# Side-chain substitutions in a minibinder against a Streptomyces protein

Our target was the mycothiol-dependent maleylpyruvate isomerase metal-binding domain-containing protein from Streptomyces.

Target sequence, possibly a single domain: METAEFLTTLDREGRLLAAAAAEAGTDAKVPTCPEWQVADLLRHTGAVHRWAAALVADGHTAPRPLGDGPDLDGAGLVAWYRDSHRLLVDTLAGAPADLECWTFHPAPCPSPLAFWTRRQAHETAVHRYDAESARGGTASPIDAGFAADGIDELLRGFHARPRSRVRTERPRVLRVRAVDAGADAVWTVRLSTEPPVASRDAAGDAKAELIGPAERLYLALWNREAVPSVTGDRSLATLWRETSGI

Starting minibinder: MTLHERYFELLMELYKAGDYEGIEKAARRFMEKKRKRGRKAAIVFLSEDFFVEAYVKKGDVRVELQ

Every structure and outcome here reflects a computed view of the interface, and none was measured in a laboratory.

## 1. Glu48Ile and Glu53Pro

We began with two binder glutamates. Glu48, in a loop, grazed the target's Trp102, Thr103 and Phe104, while Glu53, on strand 2, brushed its Ile246. Predicted binding was greatly reduced relative to the start, our working design, and the candidate could not be placed reliably. Proline may have disrupted the strand, but either substitution could have been responsible.

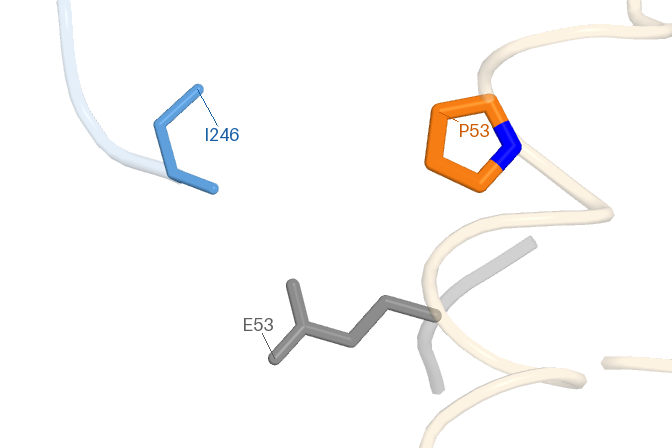
Glu53Pro, overlaid on the working design's pose near target Ile246, with the old side chain gray, the new one orange and the target blue. Each close-up shows one of several predicted models, with close polar atoms joined by dashes; only those that persist from model to model count as bonds in the text.

## 2. Glu5Ile and Asp49Ala

The binder's Glu5, on helix 1, lightly touched target Pro65, as its loop residue Asp49 did target Arg163. Replacing both brought a large predicted loss. No convincing complex emerged, and such faint original contacts did not explain why.

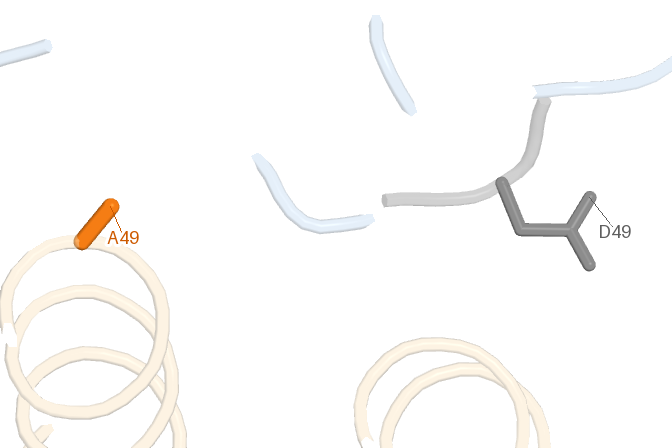
Asp49Ala, overlaid on the working design's pose, with no target residue near enough to draw.

## 3. Phe8Ser

Also on helix 1, the binder's Phe8 rested against target Pro63, Arg64 and Pro65. Serine here was expected to hurt badly, and the binder's placement became uncertain. Aromatic rings sit well against prolines, and a small polar side chain probably could not cover that surface.

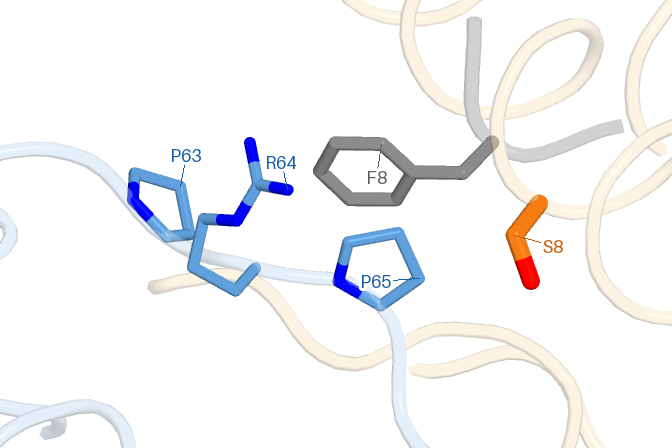
Phe8Ser beside target Pro63, Arg64 and Pro65.

## 4. Ala41Tyr and Leu65Arg

On the binder's strand 1, Ala41 lay against target Trp36; on strand 3, Leu65 just reached target Arg163. Predicted binding was essentially unchanged, so neither substitution was kept.

The tyrosine touched both Trp36 and His44 of the target, and binder Glu48 settled against target Trp102. The new arginine, however, brought positive charge near target Arg163. Better packing and repulsion may have cancelled.

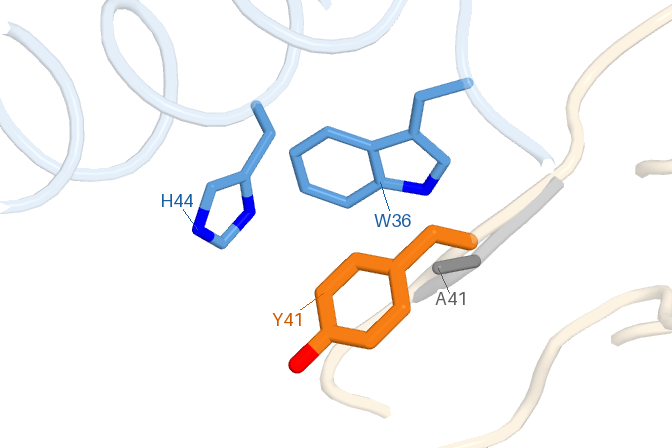
Ala41Tyr with target Trp36 and His44.

## 5. Arg39Lys and Phe51Met

Now consider the binder's loop residue Arg39. It formed salt bridges with target Asp68 and Asp71, hydrogen-bonded to the target backbone at Asp68, Gly69 and Pro70, and leaned on target Arg43 despite their like charges. Binder Phe51, on strand 2, lay against target Arg161 and Ile246.

The predicted loss was large. Lysine retained only the Asp71 salt bridge, and methionine only the Ile246 contact, although binder Gln66 gained contact with target Arg165. Keeping the charge apparently did not reproduce arginine's hydrogen bonds, but losing the aromatic ring could also have mattered.

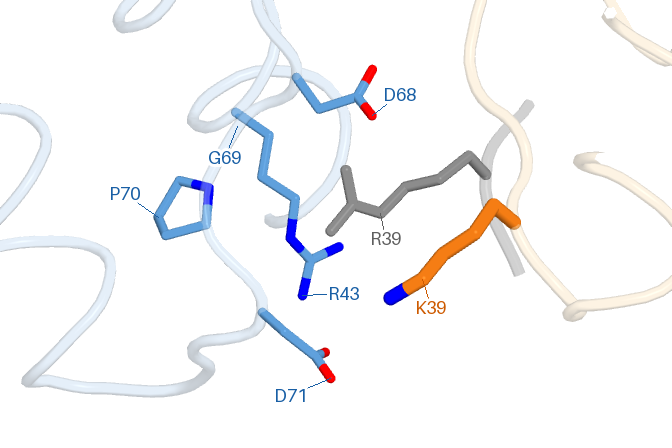
Arg39Lys among target Arg43, Asp68, Gly69, Pro70 and Asp71.

## 6. Phe51Ser and Leu65Trp

This candidate removed the binder's ring beside target Arg161 and Ile246 and enlarged the leucine that skimmed target Arg163. Predicted binding fell sharply, leaving no dependable arrangement to inspect. Lost packing, added bulk or both could have been the cause.

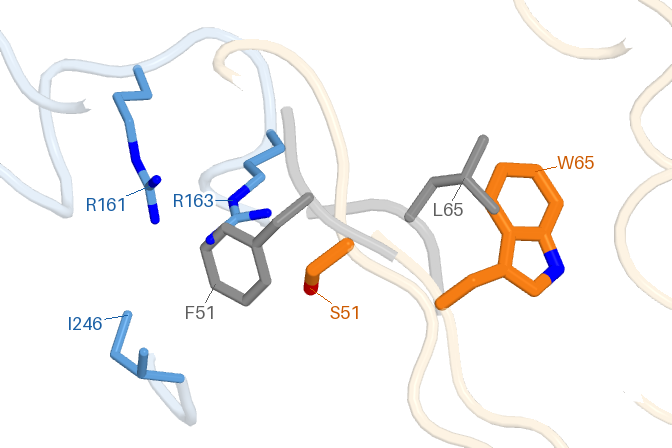
Phe51Ser and Leu65Trp with target Arg161, Arg163 and Ile246.

## 7. Arg39Leu and Phe51Ala

Here leucine replaced the arginine that held the target's Asp68–Asp71 loop, and alanine replaced the ring against target Arg161 and Ile246. Together they were expected to hurt severely. The binder found no clear position, plausibly because leucine offers no side-chain hydrogen bonds and alanine little surface.

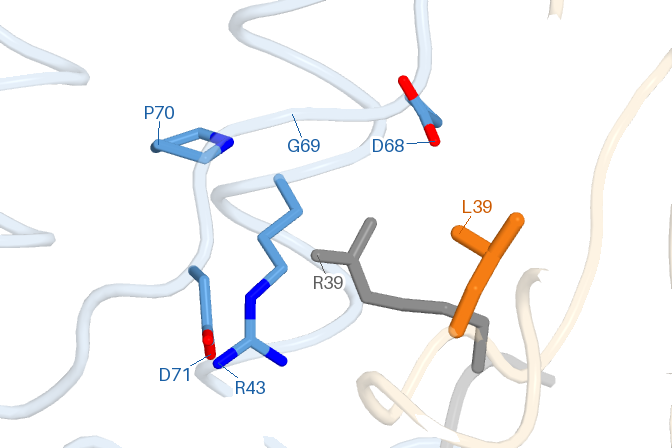
Arg39Leu with target Arg43, Asp68, Gly69, Pro70 and Asp71.

## 8. Arg39Thr and Phe51Glu

What about polar residues at those same binder positions, one facing the target's acidic loop and the other its Arg161 and Ile246? Predicted binding was far poorer, with no trustworthy placement. Threonine was probably too short to span the loop, and any attraction between glutamate and Arg161 seemed insufficient to compensate.

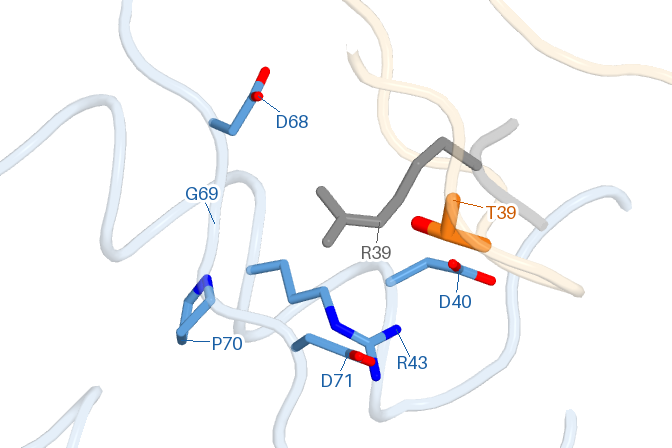
Arg39Thr with target Asp40, Arg43, Asp68, Gly69, Pro70 and Asp71.

## 9. Arg39Thr and Gln66Asp

Threonine again replaced the arginine at the target's acidic loop. Aspartate replaced the binder's terminal Gln66, which made a backbone hydrogen bond with target Arg161. A large predicted loss followed, and the complex was too uncertain to interpret. Losing the arginine's network was a likely contributor, though the pairing left its share unknown.

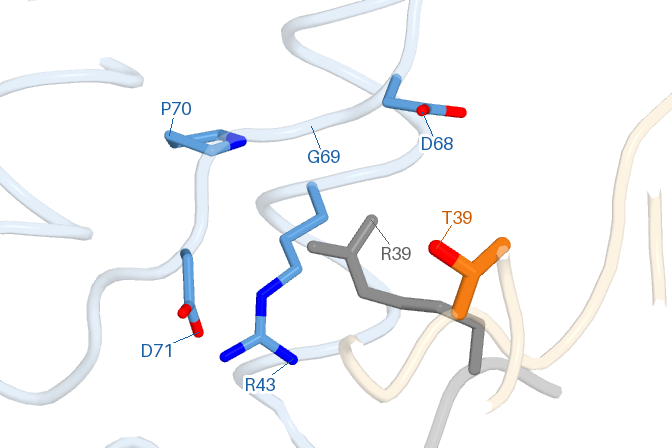
Arg39Thr beside target Arg43, Asp68, Gly69, Pro70 and Asp71.

## 10. Arg39Gln

This time binder Arg39, with its salt bridges and hydrogen bonds to the acidic loop, changed alone. Predicted binding was reduced. Glutamine made no lasting target contact, suggesting that the site needed arginine's reach and charge as well as hydrogen-bond donors.

Elsewhere, binder His4 traded contact with target Gly67 for a hydrogen bond to target Asp68. Binder Tyr20 met target Arg163, and binder Leu46 left target Trp102.

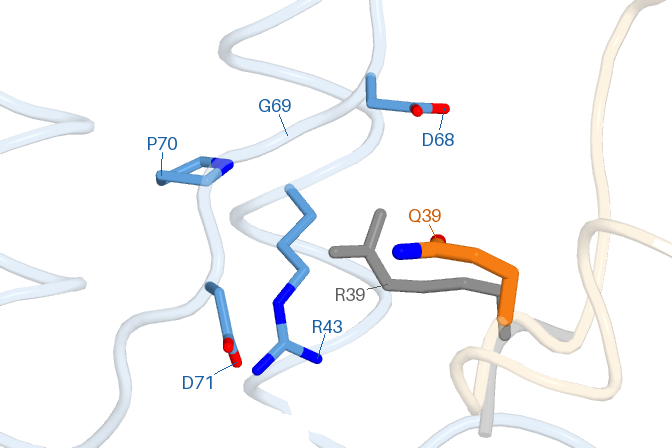
Arg39Gln among target Arg43, Asp68, Gly69, Pro70 and Asp71.

## 11. Leu65Trp

Next, binder Leu65, at the edge of target Arg163, became tryptophan by itself. This was expected to hurt. The ring did settle against Arg163, but binder Ile43 lost contact with target His44, so the bulk may have shifted the fit. Candidate 6 had fared worse still, suggesting that Phe51Ser carried its own cost.

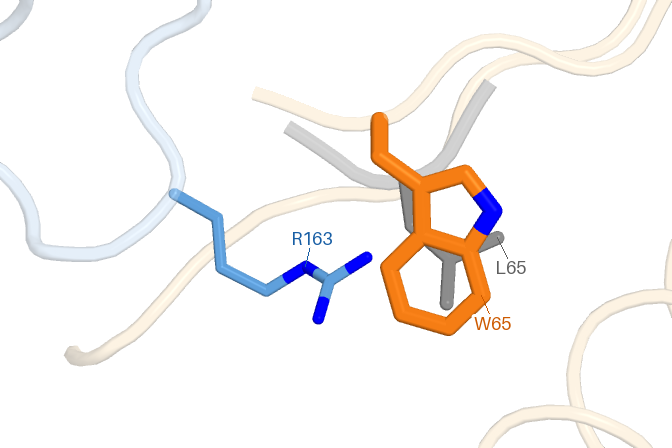
Leu65Trp beside target Arg163.

## 12. Glu48Val

We returned to binder Glu48, which only brushed target Trp102, Thr103 and Phe104. Valine produced a large predicted loss and no reliable complex. The contacts did not explain this. Perhaps the binder's loop tolerated side chains branched near the backbone poorly, which would also fit the isoleucine in candidate 1.

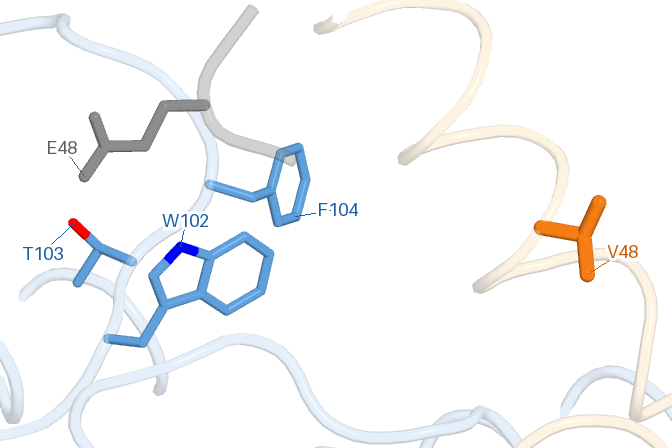
Glu48Val, overlaid on the working design's pose near target Trp102, Thr103 and Phe104.

## 13. Lys34Leu

On helix 2, the binder's Lys34 formed a salt bridge with target Asp68. With leucine, predicted binding was greatly improved, and this candidate replaced the start as the working design.

Leucine lay against Asp68, and binder Arg39 now pressed against that aspartate too. Since Arg39 already paired with its charge, the lysine may have been dispensable, while leucine perhaps helped seat and shelter the remaining pair.

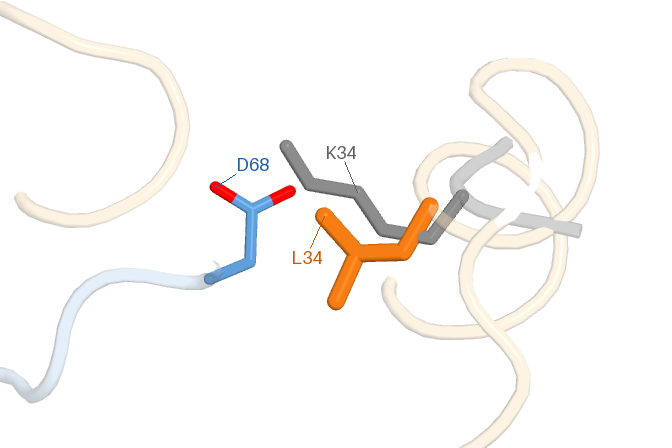
Lys34Leu beside target Asp68.

## 14. Ala41Ile and Gln66His

With Leu34 in place, this candidate changed binder Ala41, against target Trp36, and binder Gln66, with its backbone hydrogen bond to target Arg161. The result was a predicted gain, and both substitutions entered the working design.

Isoleucine reached target Trp36 and His44. Histidine lost the hydrogen bond and only skimmed target Arg161, Arg163, Arg165, Gly245 and Ile246. Among other shifts, binder Phe45 met target Trp51 and binder Lys40 bonded to the backbone of target Glu35, while the binder's Leu34 and Leu46 lost their respective contacts with target Asp68 and Trp102. Fuller packing at position 41 was a plausible explanation, but neither substitution was tested alone.

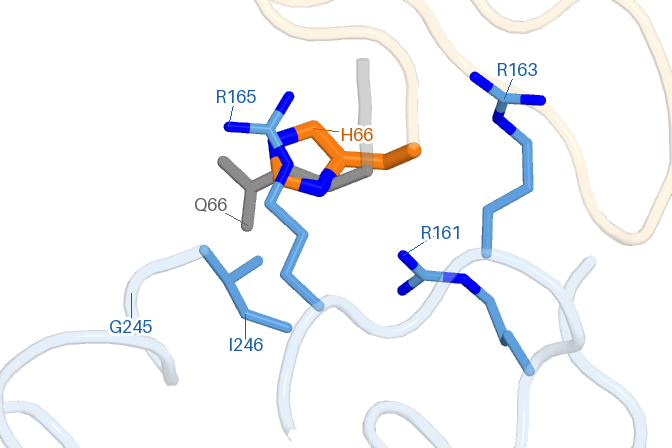
Gln66His with target Arg161, Arg163, Arg165, Gly245 and Ile246.

## 15. Lys57Arg and Leu65Gln

Binder Lys57, on strand 2, grazed target Glu35, while binder Leu65 lightly met target Arg163 and Arg165. Predicted binding was reduced, and the pair was dropped.

Arginine made fuller contact with Glu35, and glutamine stayed peripheral. Some contacts formed elsewhere, including a salt bridge from binder Glu5 to target Arg64. But the binder's Lys40, Ile41 and Phe45 lost packing against target Trp36, His44 and Trp51, respectively, which may have outweighed those additions.

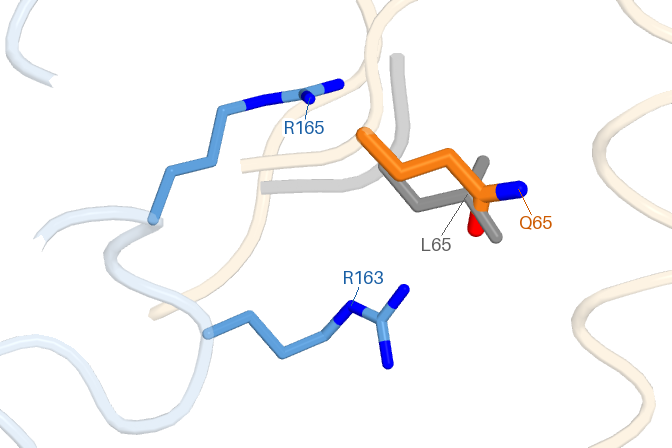
Leu65Gln with target Arg163 and Arg165.

## 16. Lys58Gly

The binder's loop residue Lys58 made a backbone hydrogen bond with target Glu35. Glycine left predicted binding about the same and was not adopted. The bond survived, and binder Leu65 added a backbone hydrogen bond with target Arg163. The lysine side chain probably contributed little.

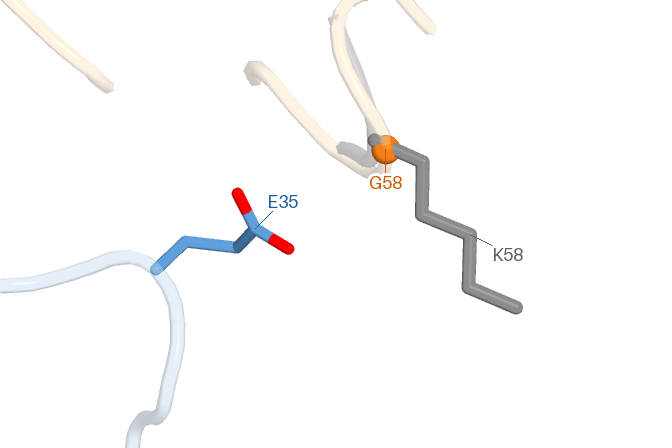
Lys58Gly beside target Glu35.

## What the predictions favored

The best design overall was candidate 14, carrying Lys34Leu, Ala41Ile and Gln66His. Its interface was modelled with confidence, and its predicted binding was much improved over the start.

Final sequence: MTLHERYFELLMELYKAGDYEGIEKAARRFMEKLRKRGRKIAIVFLSEDFFVEAYVKKGDVRVELH

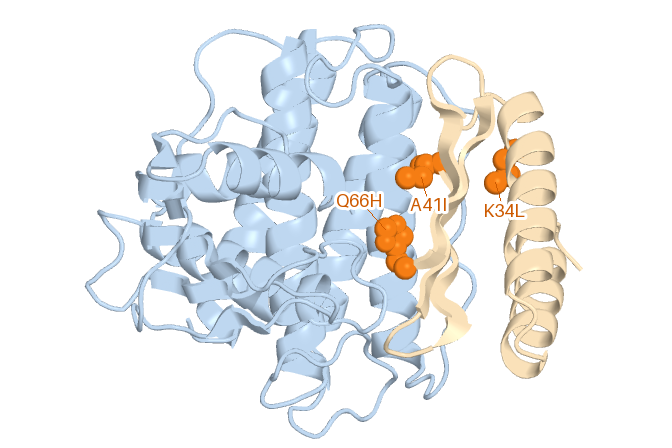
The final complex, with the target pale blue, the binder pale orange and the side chains changed from the start shown as orange spheres.

So what did this target want? At its acidic Asp68–Asp71 loop, the predictions favored arginine at binder position 39, supplying both charge and hydrogen bonds, with leucine nearby at 34. They favored keeping the binder's aromatic Phe8 against the target's Pro63–Pro65 stretch and, on less direct evidence, its Phe51 against target Arg161. Hydrophobic isoleucine at binder position 41 appeared to suit target Trp36 and His44, though it was only seen alongside binder His66.

In the binder, the predictions argued against replacing Arg39, shrinking those aromatic residues, putting tryptophan at 65 or exchanging Glu48 for a branched hydrophobic residue. Those last two positions made only faint contact at the start, yet the predictions favored leaving them as leucine and glutamate.